# Shaping a minibinder against a bacterial lipocalin-like protein

The target is a bacterial protein containing a lipocalin-like domain, and the binder is a helical miniprotein of 65 residues.

Target sequence: MKKWFLVCLIFVTPLALADGHGDLGLEKRQPDAPMNVTSVVLGEDVTSVSAEGDMEGYGKVYVTYHLSYNAARTGGTVDGQGRGFTPDGYASGRFQGFWELVDGVVVMRNVVNITDNTMNLDVIKFNPLTRELVVQAYILK

Starting binder: MSEDQDEVARVIAKIVYYRYYKDGGRDASAAAALRFARRLAPSFRPSEEFRDRVLELYRELLDED

Predicted structure:
Amino acid sequence: MKKWFLVCLIFVTPLALADGHGDLGLEKRQPDAPMNVTSVVLGEDVTSVSAEGDMEGYGKVYVTYHLSYNAARTGGTVDGQGRGFTPDGYASGRFQGFWELVDGVVVMRNVVNITDNTMNLDVIKFNPLTRELVVQAYILK
Amino acid sequence: MSEDQDEVARVIAKIVYYRYYKDGGRDASAAAALRFARRLAPSFRPSEEFRDRVLELYRELLDED
């Protein structure tokens, strides 16, 4: 009961964060986007996490995060890209950032450069035990 | 600077710390690190105060390393 309730509170409140108590004080590009993790590929120096889902304004999105390790294996760099598809077109973004392990959750913070010359700061929370992945996209201007 | 802008500065400083210094293998030069930070976000036009804060936070990360 208590464990279950706490997990629900962690993952249910992302919308409340947009009301001025979000992870970042920047304007949101769109509502928080839950994503379906489609693969986790382990390499010697890099773990690649691929996901897909709907992101308002970008359509159906496919994304891959390449996570490297620091010496302590509790954080490192993130590189990757995403593509969004709509019936009328597509969007593309490349990103660079870092990740850290926070209470068993992989938290990434990435600067995203979009092909329309806009930029986001993304906060991604990936729980490797549940495979839940949520993208919080903030406008960076 | 607002608390939210300070958190963004901390994010940028950490990206530079991980990518430029730790994984990039470069020296701790603050001026070179700032030039690297500008390439991360080419359309972002930060204030001088924001840039100074990024550098302050980057140096703190170096000192803790």

The site is a stretch of target strands and the loops beside them. It offers greasy side chains such as F98, M119 and L121 among polar ones such as T77, Q96 and E100. The binder lays its first helix across this surface, with further contacts from the end of its second helix and the following loop.

Every structure and every effect on binding described here is computed, not measured. Each candidate makes one or more changes to the running best, which at first is the starting binder.

## Candidate 1

Q: What does V8I, in the binder's first helix, do?

A: It ranks about the same and is not kept. V8 lies against target L26 and L121, whereas I8 meets L140 in a shifted pose. Binder D4 and E7 gain contacts, but binder V11 loses target R109 and L121, and binder I15 loses target F98. The gains and losses may cancel.

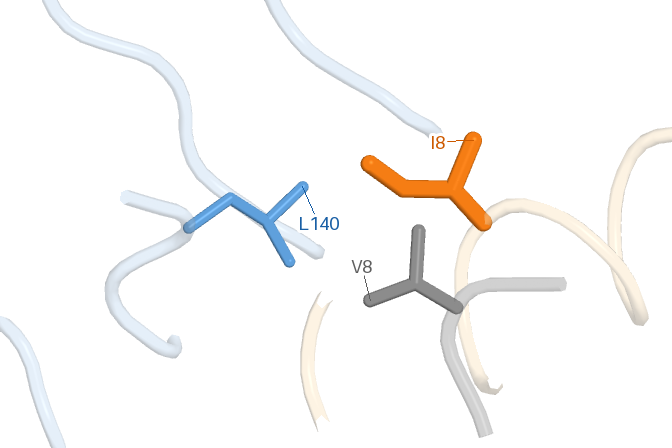
V8I beside target L140, with the old binder laid onto the new pose; in close-ups the old side chain is gray, the new one orange and the target's residues blue. In every panel, a dashed line is a polar contact in that particular model; only those that persist from model to model count as bonds in the text.

## Candidate 2

Q: How does D4N, near the start of the first helix, fare?

A: It ranks worse and is dropped. D4 rests against target G25, while N4 finds no lasting partner. Swapping the acid for a neutral amide of similar size appears to loosen this end of the helix from the target loop.

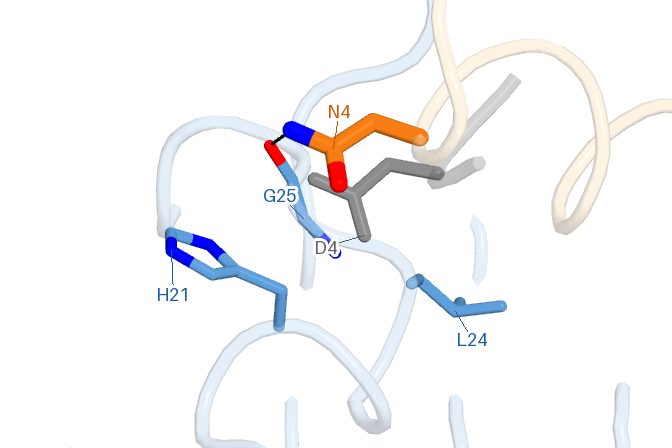
D4N with target H21, L24 and G25.

## Candidate 3

Q: What follows from R19Y, S43G, L61V and D63A together?

A: The candidate comes out behind in the prediction and is set aside. Binder Y19 keeps the arginine's contacts with target T77 and Q96, trades the salt bridge to D79 for a hydrogen bond, and also bonds to the V78 backbone. Binder G43 only grazes target M119, which the serine rested on. The pose moves, and binder D23 stops packing against target T77. Positions 61 and 63, in the third helix, are off the interface. No single change can be blamed.

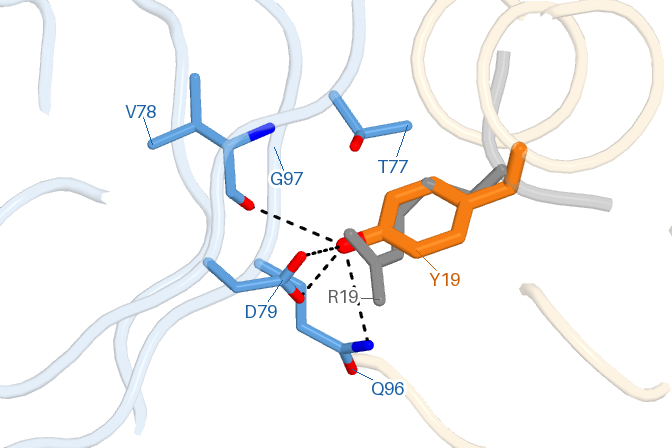
R19Y with target T77, V78, D79, Q96 and G97.

## Candidate 4

Q: What about F44Y, in the loop after the second helix?

A: The calculation has no real preference, so F44 stays. Either ring sits against target M119, L140 and K141, and the added hydroxyl finds no hydrogen bond there. Elsewhere, binder D23 loses its packing with target T77, at no evident cost.

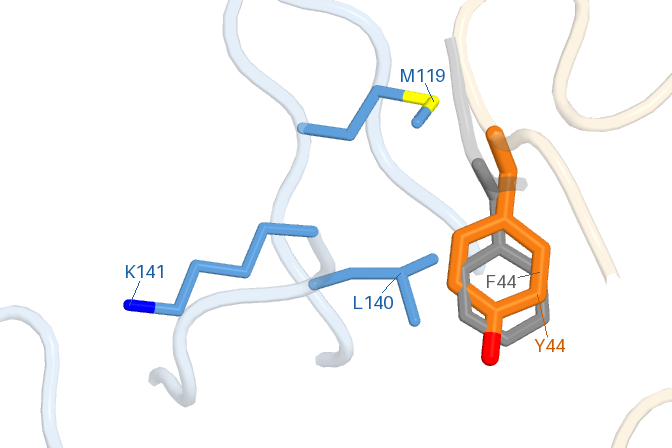
F44Y with target M119, L140 and K141.

## Candidate 5

Q: How does the first helix respond to E7N?

A: The design is far less likely to bind, by the model, and E7 stays. The glutamate lies along target L24, but the variant cannot be placed reliably on the target. Asparagine is shorter, uncharged and less suited to a helix, and any of these could matter.

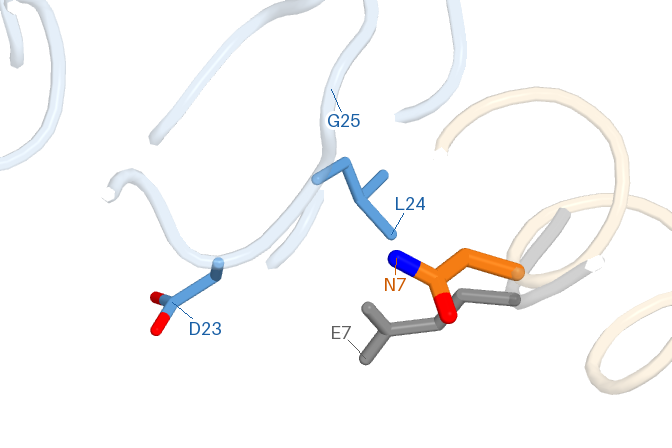
E7N laid onto the earlier design's pose, near target D23, L24 and G25.

## Candidate 6

Q: What happens when V8I, V11I and R19Y are combined?

A: The combination is superior by the score and becomes the running best. Binder I8 keeps target L26 and exchanges L121 for L140. Binder I11 holds target R109 and L121 and adds L24. Binder Y19 gives up the salt bridge to target D79 and the hydrogen bond to Q96, but still lies on T77 and Q96 and bonds to the V78 backbone.

The larger isoleucines plausibly fill the leucine-rich patch more fully. V8I alone was neutral, however, and neither of the other changes is tested alone, so the credit is shared.

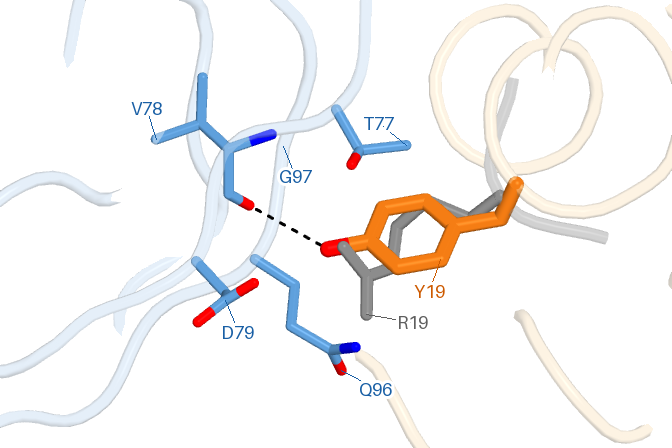
R19Y with target T77, V78, D79, Q96 and G97.

## Candidate 7

Q: Where do E7H, Y18V, K22R and F44L leave the design?

A: It falls far behind in the prediction and is discarded, with no dependable placement. In the running best, binder E7 touches target L24 and bonds to the G25 backbone. Binder Y18 covers target G75, G76 and F98 and hydrogen-bonds to E100, which valine's side chain cannot do. Binder F44 meets target L140 and K141, while binder K22 has no regular partner. Three contacting residues change at once, so their costs cannot be separated.

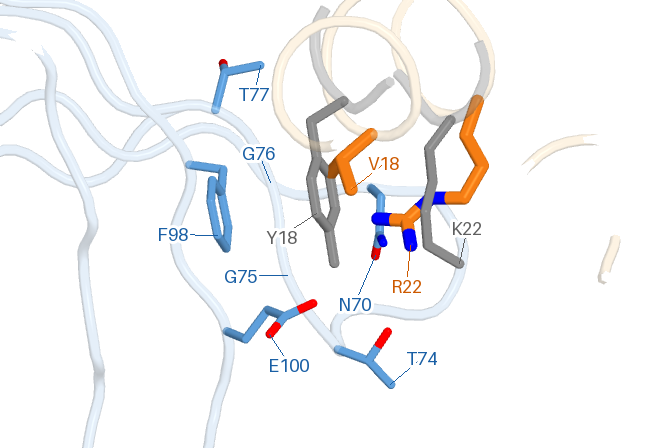
Y18V and K22R laid onto the earlier design's pose, near target N70, G75, G76, T77, F98 and E100.

## Candidate 8

Q: What is the effect of L40R, S43M and F44M, at the end of the second helix and in the next loop?

A: The set is strongly disfavored by the calculation and is not kept. No trustworthy complex emerges. Binder L40 had nestled against target Q96 and V111, its backbone bonded to N113, and arginine may bring unwelcome length and charge there. Binder S43 had touched target M119, and binder F44 target L140 and K141. Their replacements may contribute too.

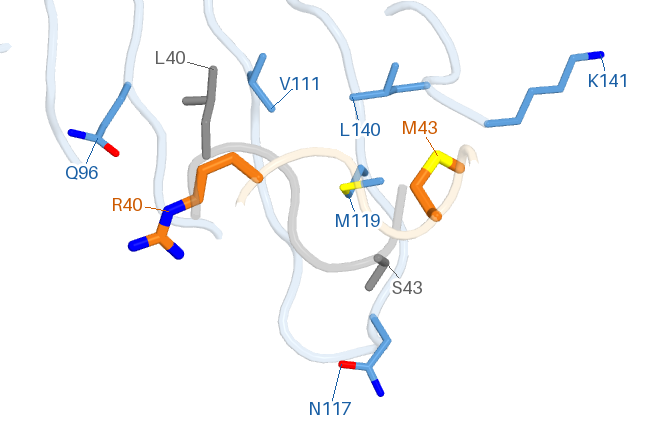
L40R and S43M laid onto the earlier design's pose, near target Q96, V111, M119, L140 and K141.

## Candidate 9

Q: How does I15P, midway along the first helix, rank?

A: It ranks far worse, and I15 stays. The isoleucine presses on target G97 and F98, whereas the proline variant has no convincing position on the target. Proline lacks the backbone NH that a helix needs, so it probably distorts the main binding helix as well as removing greasy bulk.

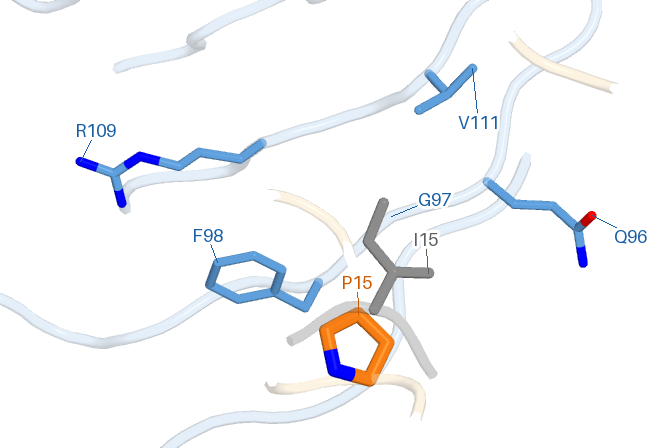
I15P laid onto the earlier design's pose, near target Q96, G97, F98, R109 and V111.

## Candidate 10

Q: What do D4S, F44Y and D63E do together?

A: They come out about level in the prediction, and the running best stands. Binder S4 trades contact with target L26 for a hydrogen bond to the G25 backbone, while binder E7 loses its own bond to that backbone. Binder Y44 adds target M119 to L140 and K141, and position 63 stays clear of the target. An acid at binder position 4 seems dispensable here, perhaps because serine finds another hold.

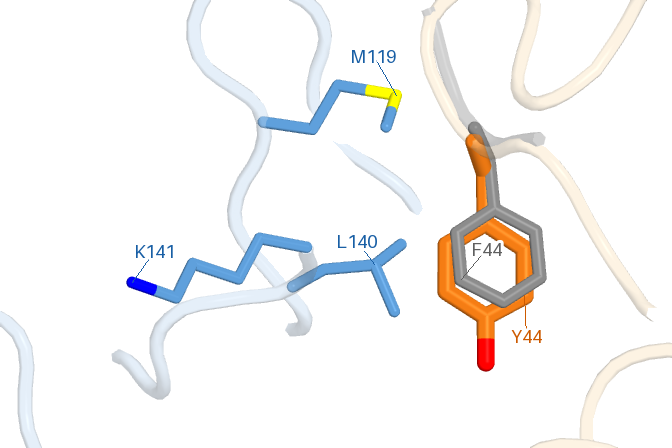
F44Y with target M119, L140 and K141.

## Candidate 11

Q: How does the design fare with D4Y, I8W, K14L and L40I?

A: It is far inferior by the score and is dropped, its placement now uncertain. Large rings replace binder D4 and I8, which both touched target L26, and may crowd that loop. Binder K14 lay on target F98 and formed a salt bridge with E100 that leucine cannot make. Isoleucine at binder position 40 alters the shape facing target Q96 and V111. Any of these could be responsible.

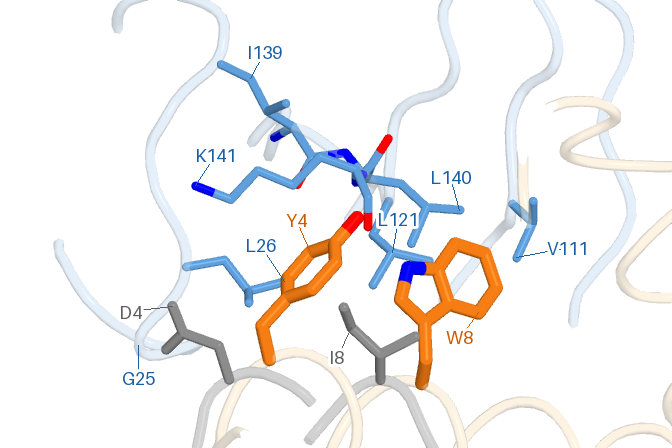
I8W and D4Y laid onto the earlier design's pose, near target G25, L26, L121, L140 and K141.

## Candidate 12

Q: What does F36L, in the second helix, do?

A: The model rates it less likely to bind, so F36 remains. The phenylalanine only brushes target Q96, and leucine makes no sustained contact. Binder L40, one turn away, also loses target V111, which suggests that the ring helps hold this neighbor in place.

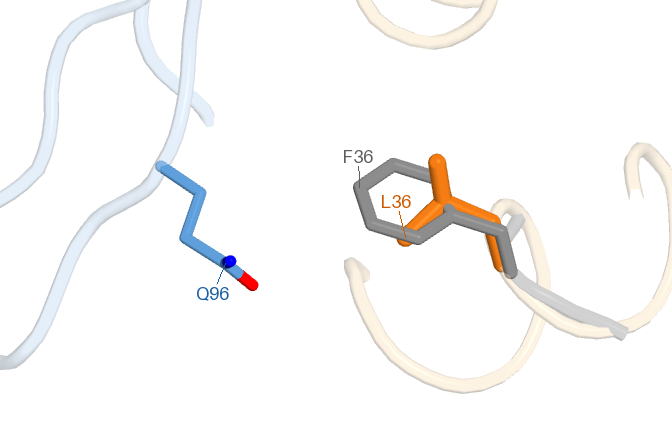
F36L with target Q96.

## Candidate 13

Q: What comes of Y18S, Y19Q and F44M?

A: The calculation heavily disfavors them, and none is kept. The complex can no longer be modelled with confidence. Binder Y18 and Y19 had spread across the target strands, bonding to E100 and the V78 backbone respectively, and binder F44 had met target L140 and K141. Losing three rings probably removes much of the packing surface, though their separate shares are unknown.

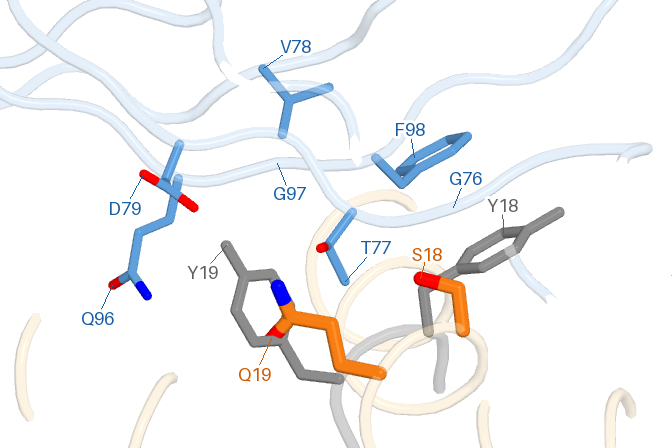
Y18S and Y19Q laid onto the earlier design's pose, near target G76, T77, V78, Q96 and F98.

## Candidate 14

Q: How does D4E compare with the running best?

A: It ranks better and is carried forward. Both acids lie against target L26, so the contacts do not explain the gain. Glutamate's longer reach or greater liking for helices may help.

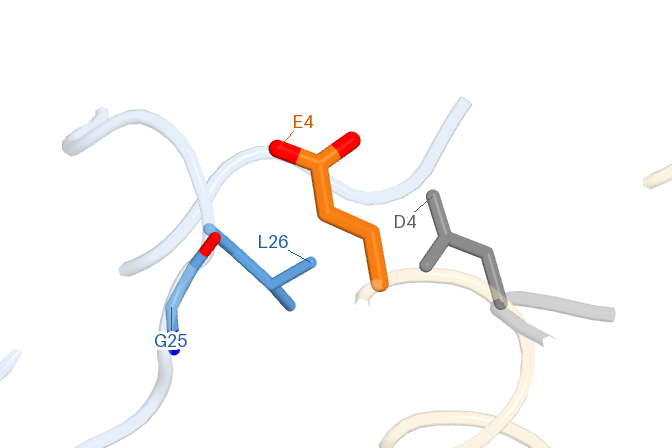
D4E with target G25 and L26.

## Candidate 15

Q: What results from K22R, G25R, A33I and S43G in the binder?

A: The candidate comes out ahead in the prediction and becomes the running best. Binder K22 only skimmed target N70, whereas R22 lies against target T77 and hydrogen-bonds to it. Binder G43 retains just a faint touch on target M119, and binder R25 and I33 stay off the interface. The new bond is the most visible explanation, but effects on the binder's own fold could also count. K22R and S43G each appeared in a losing set earlier, which shows how little a group's result says about one member.

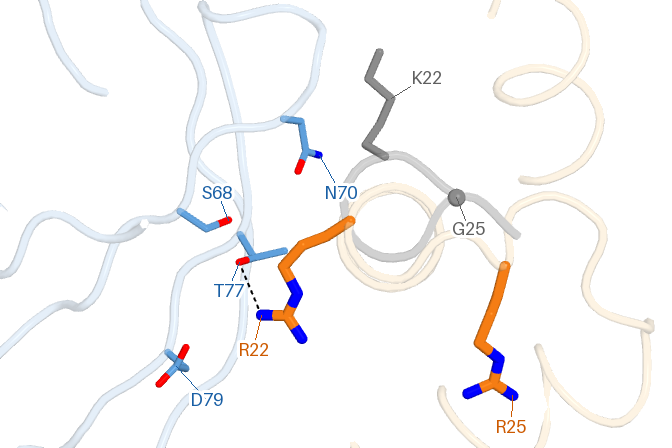
K22R and G25R with target S68, N70, T77 and D79, the old binder laid onto the new pose.

## Candidate 16

Q: What does D63A, in the third helix, do on its own?

A: It is about as likely to bind, by the model, and is not adopted. Neither side chain engages the target, which fits the flat result.

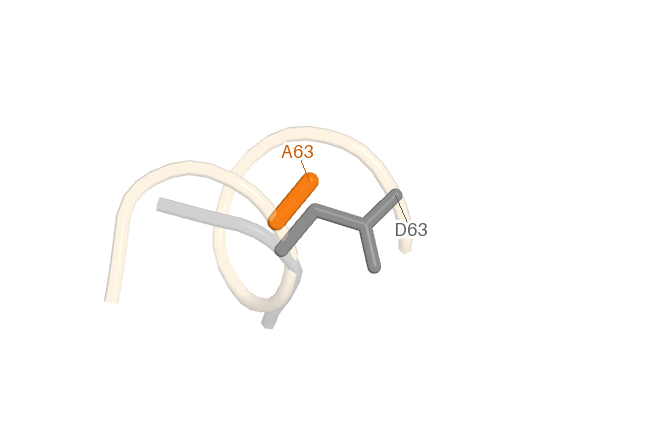
D63A, with no target residue close enough to be drawn.

## What this target wants from a binder

The overall best is candidate 15, which carries D4E, V8I, V11I, R19Y, K22R, G25R, A33I and S43G. It ranks far better than the start, and its interface is predicted with confidence.

Final binder: MSEEQDEIARIIAKIVYYYYYRDGRRDASAAAILRFARRLAPGFRPSEEFRDRVLELYRELLDED

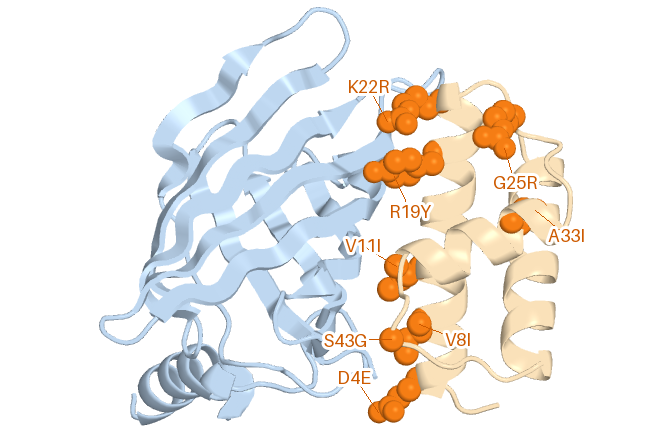
The final complex, with the target pale blue, the binder pale orange and the side chains that differ from the start as orange spheres.

The predictions favor a long, unbroken first helix whose chemistry varies along its length. It begins with glutamates at binder positions 4 and 7, against the target loop from L24 to L26. Medium-sized greasy side chains follow, with binder I8 and I11 in the target's leucine patch and binder I15 over target G97 and F98. Binder K14 supplies a positive charge for target E100. Tyrosines at binder positions 18 and 19 both cover the strands and form hydrogen bonds, and binder R22 reaches target T77.

Beyond that helix, the calculation favors leucine at binder position 40 against target Q96 and V111, with F36 nearby. Binder position 44, facing target L140 and K141, accepts phenylalanine or tyrosine about equally.

The clearest changes to avoid, by the model, are proline at binder position 15, asparagine at 4 or 7, and leucine at 36. Large rings at 4 and 8, arginine or isoleucine at 40, and loss of K14 or of the rings at 18 and 44 appear only in badly ranked combinations, so they call for caution without being individually ruled out.